Engineer: The target is a bacterial GIY-YIG domain-containing protein, possibly just one domain of it: MKNGVYLLEFTSGRFYLGSTNDLDRRVTQHRLGMVRSTKRLGFLVRIAGFQLCHDLKEARRLEKKYKSWKSPSKVLAAMQT

The starting minibinder is: MKEQLRQLIAIFEEELKKEKPGSDEAEKIINILNTLRQILADPSMFTANMVKFIIDVLRKQKSGIDKILDDLLKSFQ

Computed backbone of the complex, before any changes:
């Protein structure tokens, strides 16, 4: 299983930031419209960024941190390092 | 794997015709169709785990397609 924080891009042009203990399952849930917070954003275009974490606690900590930046571009840059 | 994906797309296109446009069930089928089309367009963007999860969802969504789903899963192993 892949613990991490992820940034998704949707057909609406909107981004979604989340964390998970299973990237493959969670991204697929978003793709299939099974996640309430993103189902109205359109369809998943791509995983814009993903950052692996040692456990879910760290992933949730990073999600909260990155959400506070209110900037998808800053988050994406941080994930690429 | 393309044969199975095309068969599944055709099946769910017919299922969509049975639903009221804009309904929750129609939205589910549209998401399924878009997912299948994305796999058909570039299978390398999908892991075996992603495909397995998708297949599990499809088994619950429509009965009578298990053979097609099993064959699709084998092509990602």
């Amino acid at each position: 299983m892949k613990n991490g924080v992820y940034l998704l891009e949707f057909t609406s042009g909107r981004f979604y930031l989340g964390s998970t203990n299973d990237l493959d399952r969670r991204v697929t849930q978003h793709r299939l419209g099974m996640v309430r917070s993103t189902k109205r954003l359109g369809f998943l275009v791509r995983i814009a960024g993903f950052q692996l974490c040692h456990d879910l606690k760290e992933a949730r900590r990073l999600e909260k941190k990155y959400k506070s930046w209110k900037s998808p571009s800053k988050v994406l840059a941080a994930m690429q390092t | 794997m393309k044969e199975q994906l095309r068969q599944l797309i055709a099946i769910f296109e017919e299922e969509l015709k049975k639903e009221k446009p804009g309904s929750d069930e129609a939205e589910k089928i549209i998401n399924i169709l878009n997912t299948l089309r994305q796999i058909l367009a570039d299978p390398s963007m999908f892991t075996a785990n992603m495909v397995k999860f998708i297949i599990d969802v499809l088994r619950k969504q429509k009965s009578g397609i298990d053979k097609i789903l099993d064959d699709l899963l084998k092509s990602f192993q």

Analyst: All the structures and binding outcomes we discuss are computed, and none comes from measurement.

Engineer: What does Asn34Asp do to the binder?

Analyst: It is predicted to destabilize the complex greatly. Either side chain rests against target Phe43 from the binder's second helix, but the mutant loses the hydrogen bonds from binder Asn31 and Gln38 to the backbone of target Leu32 and Leu44. A negative charge probably sits badly beside that aromatic ring.

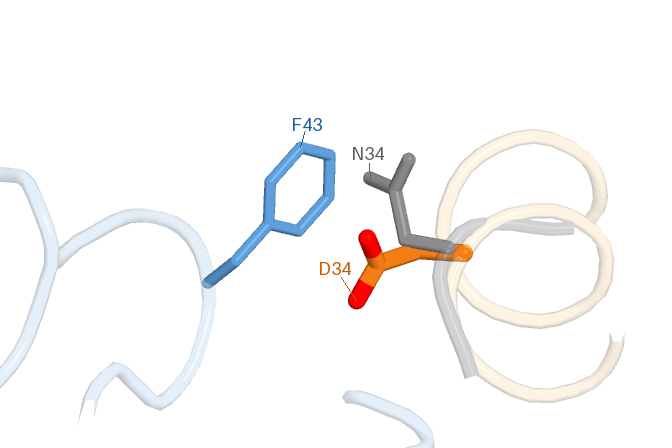
Asn34Asp near target Phe43, with the old side chain gray, the new one orange and target residues blue. Only one of the repeated predictions is pictured each time, with dashes for its possible hydrogen bonds; the discussion ignores those that don't recur across predictions.

Engineer: And Ile32Phe, on the same helix?

Analyst: Predicted affinity is essentially unchanged. Isoleucine only grazes target Leu32, whereas phenylalanine packs against it, as binder Phe53 now does too. The extra hydrophobic contact brings no evident gain, so the parent keeps isoleucine.

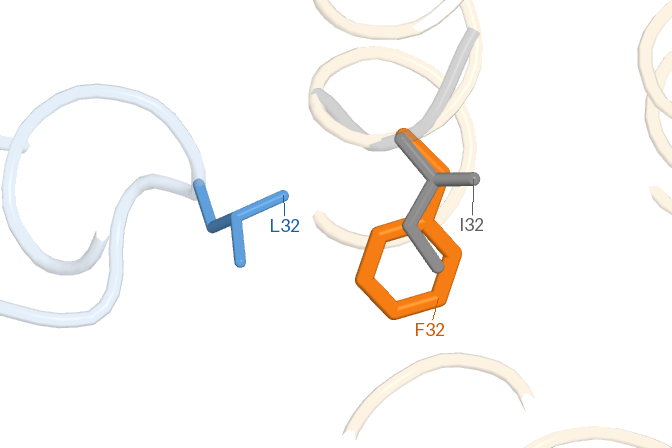
Ile32Phe beside target Leu32.

Engineer: How about Thr35Val/Met50Glu/Gln61Tyr?

Analyst: That mutant is a far poorer predicted binder. Val35 keeps threonine's contacts with target Arg31 and Leu32, and position 61 has no lasting contact either way. Glu50, in the third helix, forms a salt bridge with target Arg31 but brings its charge close to target Asp24, where methionine was neutral. Binder Asn31 and Gln38 also lose their hydrogen bonds to the target. Repulsion may contribute, though no swap is isolated.

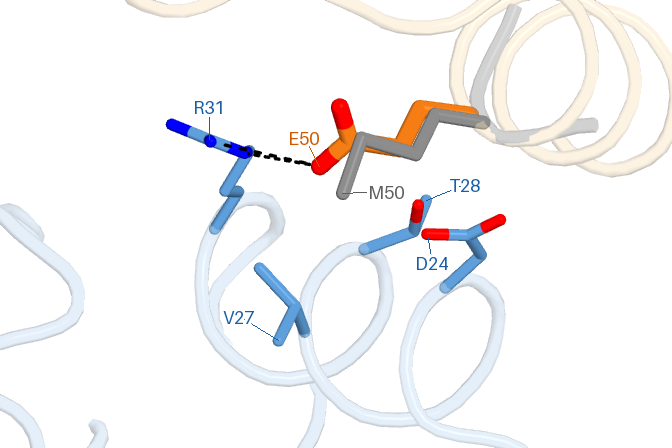
Met50Glu among target Asp24, Val27, Thr28 and Arg31.

Engineer: What happens with Ile30Val/Asn34Gln/Phe46Leu?

Analyst: Predicted affinity decreases sharply, and no reliable bound arrangement emerges. In the parent, Ile30 and Asn34 lie against target Phe43, and Phe46, in a loop, lies against target Arg31. Reshaping them together may spoil the fit, but the blame can't be divided.

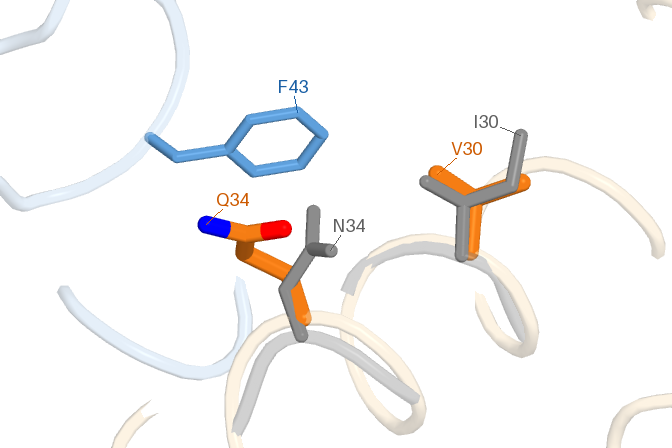
Asn34Gln and Ile30Val around target Phe43.

Engineer: What about Ile54Tyr?

Analyst: It is expected to hurt badly. Ile54 packs against target Thr28 from the third helix, while the tyrosine mutant can't be placed with confidence. The large ring plausibly lacks room there.

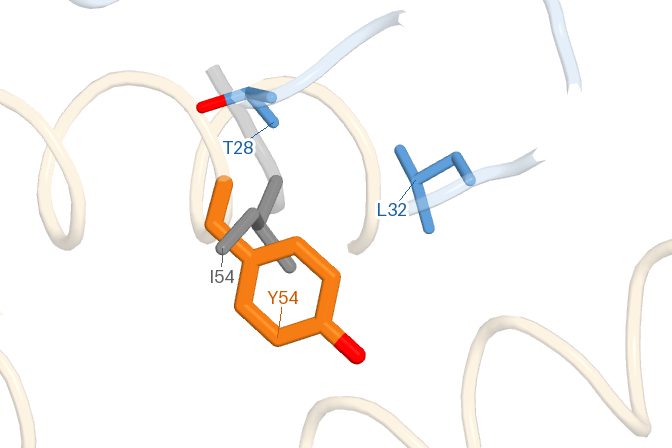
Ile54Tyr near target Thr28 and Leu32.

Engineer: And Asn31Arg in the binder?

Analyst: This swap is expected to enhance affinity. Asparagine touches target Leu32 and Phe43 and hydrogen-bonds to the Leu32 backbone. Arginine gives up that bond but keeps the packing, adds target Gly33, and hydrogen-bonds to the backbone of target Lys39 and Gly42. Its long reach and hydrogen-bond donors seem to suit this loop-rich patch. The mutant becomes the parent.

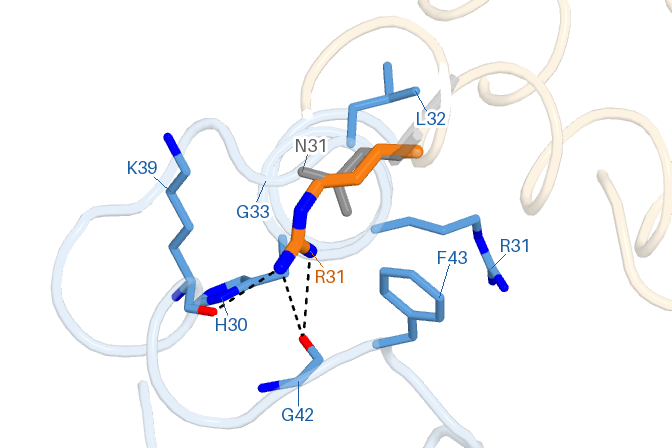
Binder Asn31Arg with target Leu32, Gly33, Lys39, Gly42 and Phe43.

Engineer: How does Phe53Ser fare?

Analyst: It is predicted to destabilize the complex severely. From the third helix, Phe53 covers target Asp24, Arg25 and Thr28. Serine no longer reaches Arg25, and binder Thr47 and Asn49 lose hold of target Asp24. A small, neutral side chain apparently leaves this end of the interface poorly supported.

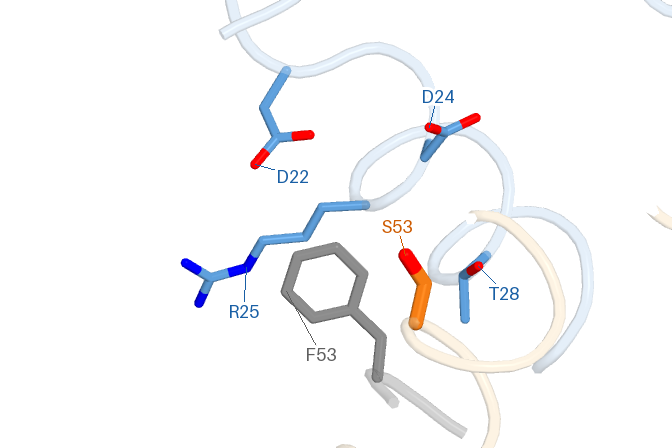
Phe53Ser facing target Asp22, Asp24, Arg25 and Thr28.

Engineer: What of Ile32Leu/Thr35Trp/Val57Leu?

Analyst: Predicted affinity falls steeply, with no trustworthy model of the complex. These positions surround target Leu32 in the parent, where Thr35 also meets target Arg31 and Val57 meets target Met34. Crowding by tryptophan is plausible, but the other swaps could matter too.

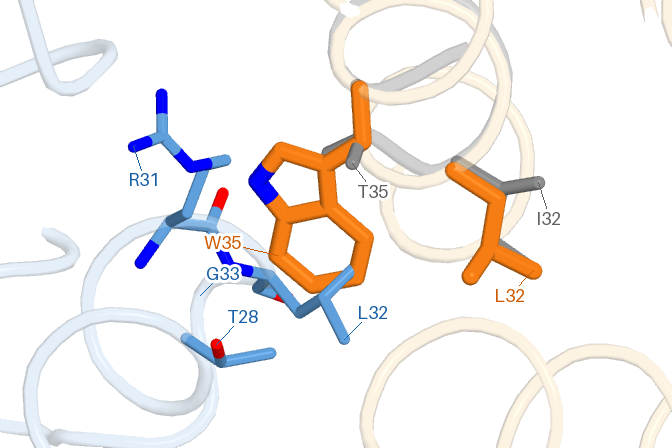
Thr35Trp and Ile32Leu near target Thr28, Arg31, Leu32 and Gly33, with the mutant laid onto the parent's pose.

Engineer: And Met50Ser?

Analyst: That is expected to reduce affinity. Serine still touches target Asp24, but binder Thr35 loses contact with target Arg31. Methionine's longer, uncharged side chain may fill the space between the proteins better.

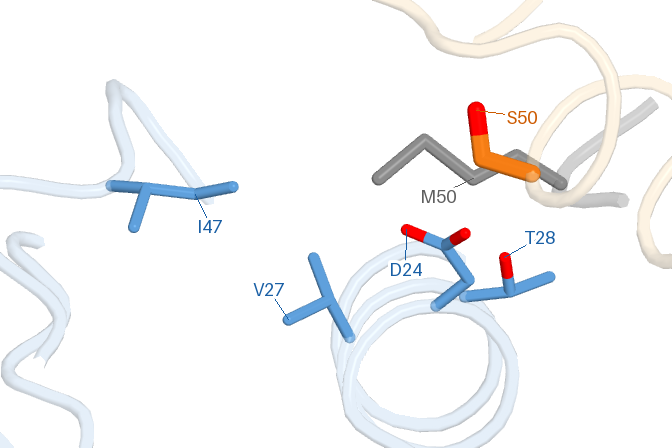
Met50Ser near target Asp24, Val27, Thr28 and Ile47.

Engineer: What comes of Met45Gln/Ile54Thr/Asp56Lys?

Analyst: The mutant is predicted to stabilize the complex and becomes the parent, keeping binder Arg31. Neither position 45, in the loop, nor 56, in the third helix, holds a consistent target contact before or after. Thr54 only brushes target Thr28 and Leu32, where isoleucine packed against Thr28. These contacts don't explain the gain, and no single swap can take the credit.

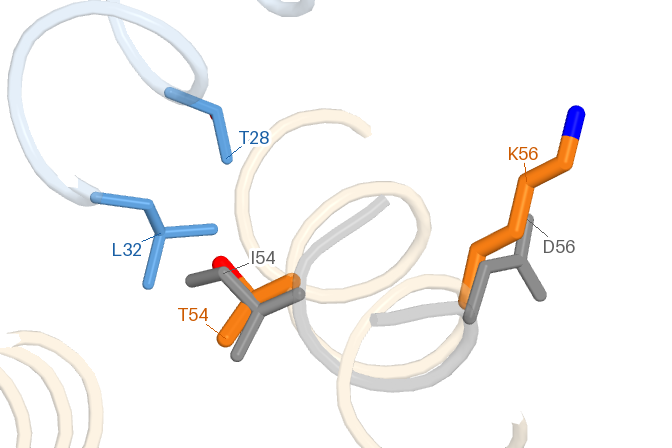
Ile54Thr and Asp56Lys, with target Thr28 and Leu32.

Engineer: What about Arg31His in the binder?

Analyst: Predicted affinity stays about level. Histidine keeps the packing on target Leu32, Gly33 and Phe43 but lacks arginine's bonds to the Lys39 and Gly42 backbone. Elsewhere, binder Thr35 gains a hydrogen bond to the backbone of target Arg31, and binder Phe53 leaves target Asp22. The new bond may compensate, so arginine's bonds look dispensable. Arginine stays in the parent.

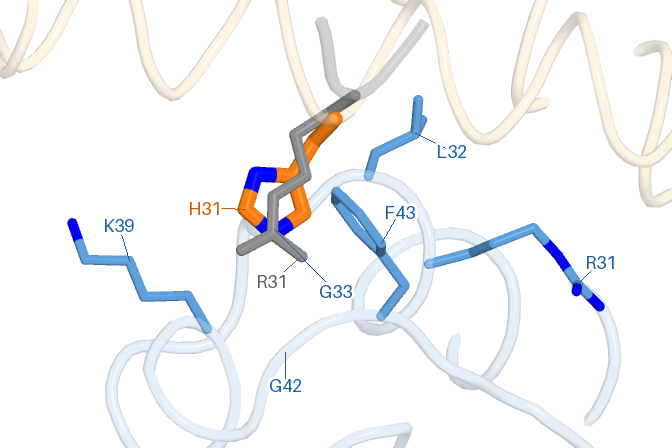
Binder Arg31His with target Arg31, Leu32, Gly33, Lys39, Gly42 and Phe43.

Engineer: And Val51Ile?

Analyst: It is expected to make little difference. Neither residue at this third-helix position stays in contact with the target, so the added carbon has little to engage. Valine remains.

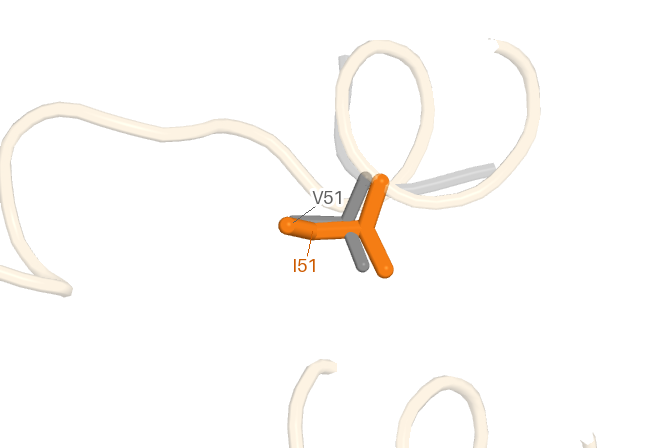
Val51Ile, with no target residue near enough to draw.

Engineer: How does Arg31Gln in the binder compare?

Analyst: It is a poorer predicted binder. Like histidine, glutamine packs against target Leu32, Gly33 and Phe43 without bonding to Lys39 or Gly42. However, no replacement bond appears elsewhere, which may be why it does less well.

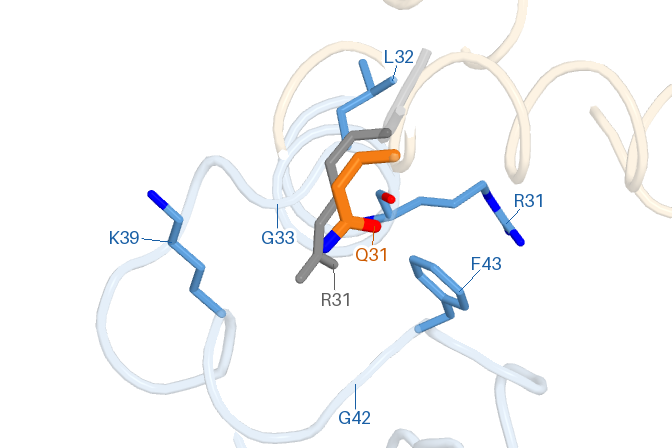
Binder Arg31Gln beside target Leu32, Gly33, Lys39, Gly42 and Phe43.

Engineer: What does Val51Ile/Phe53Asp/Ser63Pro do?

Analyst: Predicted affinity hardly moves, and the parent stands. Asp53 loses phenylalanine's contacts with target Asp22 and Asp24, but still touches Arg25 and Thr28 and forms a salt bridge with Arg25. Binder Lys56 now lies near that same positive charge, while positions 51 and 63 make no persistent contact. The salt bridge may offset lost packing in a way serine could not, though Phe53Asp isn't seen alone.

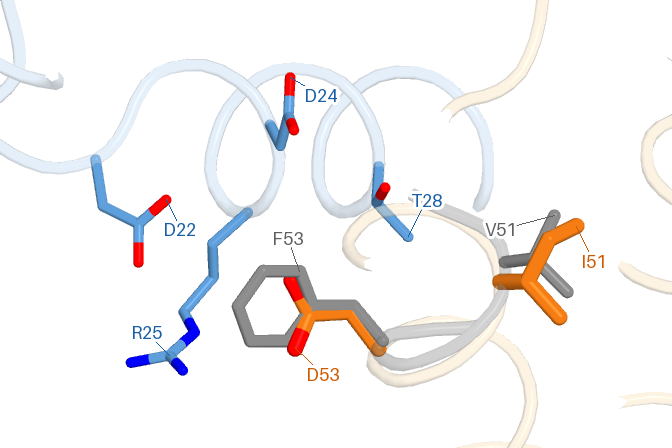
Phe53Asp and Val51Ile, with target Asp22, Asp24, Arg25 and Thr28.

Engineer: And the binder swaps Arg31Gln/Gln38Leu/Thr47Val?

Analyst: Together they are expected to reduce affinity greatly, and the binding mode becomes uncertain. In the parent, Gln38 hydrogen-bonds to target Arg31 and the Leu44 backbone, and Thr47 to target Asp24. Leucine and valine side chains can't make those bonds. Arg31Gln alone costs less, suggesting that one or both of the other swaps add to the harm.

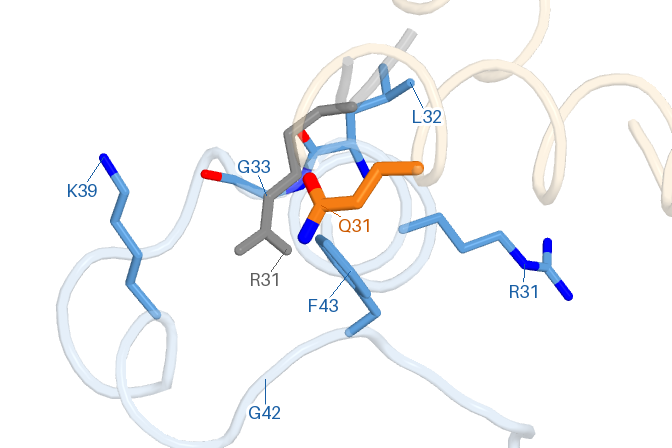
Binder Arg31Gln amid target Arg31, Leu32, Gly33, Lys39, Gly42 and Phe43.

Engineer: What about Glu27Tyr/Thr35Trp/Phe53Ala?

Analyst: This is a much poorer predicted binder, with no dependable placement on the target. The swaps replace the glutamate lying against target Lys39, add bulk beside target Arg31 and Leu32, and remove the ring covering target Arg25 and Thr28. The last two echo earlier losing mutants, but their individual effects are unresolved.

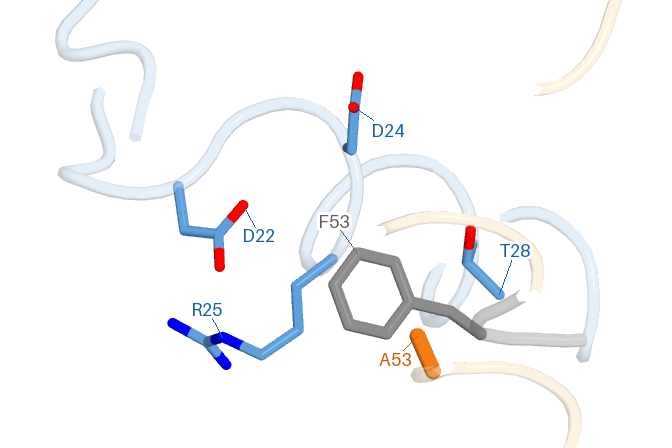
Phe53Ala opposite target Asp22, Asp24, Arg25 and Thr28.

Engineer: Which design comes out best overall?

Analyst: Asn31Arg/Met45Gln/Ile54Thr/Asp56Lys is a far better predicted binder than the start, with a confidently modelled interface. Its sequence is: MKEQLRQLIAIFEEELKKEKPGSDEAEKIIRILNTLRQILADPSQFTANMVKFTIKVLRKQKSGIDKILDDLLKSFQ

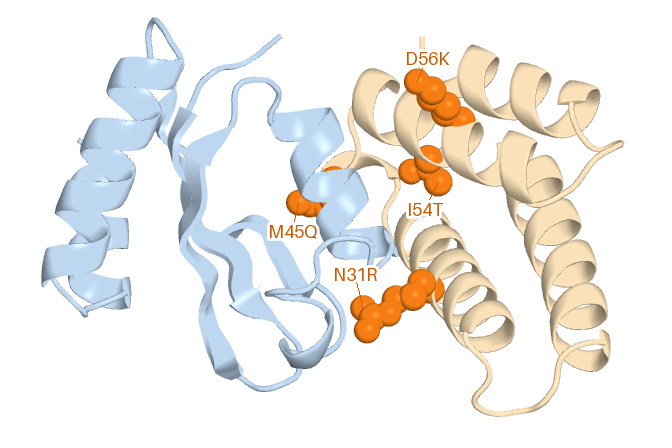
The whole final complex, with the target pale blue, the binder pale orange and side chains that differ from the start as orange spheres.

Engineer: So what does this target want from a binder?

Analyst: Along the binder's second helix, the predictions favor arginine at 31, reaching the backbone of target Lys39 and Gly42, with histidine a comparable substitute. They favor keeping Ile30 and neutral Asn34 against target Phe43, compact Thr35 beside target Arg31 and Leu32, and hydrogen bonding from Gln38. In the loop, the best design keeps Phe46 on target Arg31 and Thr47 bonded to target Asp24. The support for positions 30, 35, 38, 46 and 47 comes only from combined swaps.

On the third helix, the predictions favor a long, neutral Met50 by target Asp24, a modest side chain at 54, and phenylalanine at 53 over target Arg25 and Thr28, where aspartate may also serve. Val57 stays against target Leu32 and Met34. They disfavor aspartate at 34, glutamine at 31, serine at 50 or 53 and tyrosine at 54, and less certainly glutamate at 50 and tryptophan at 35.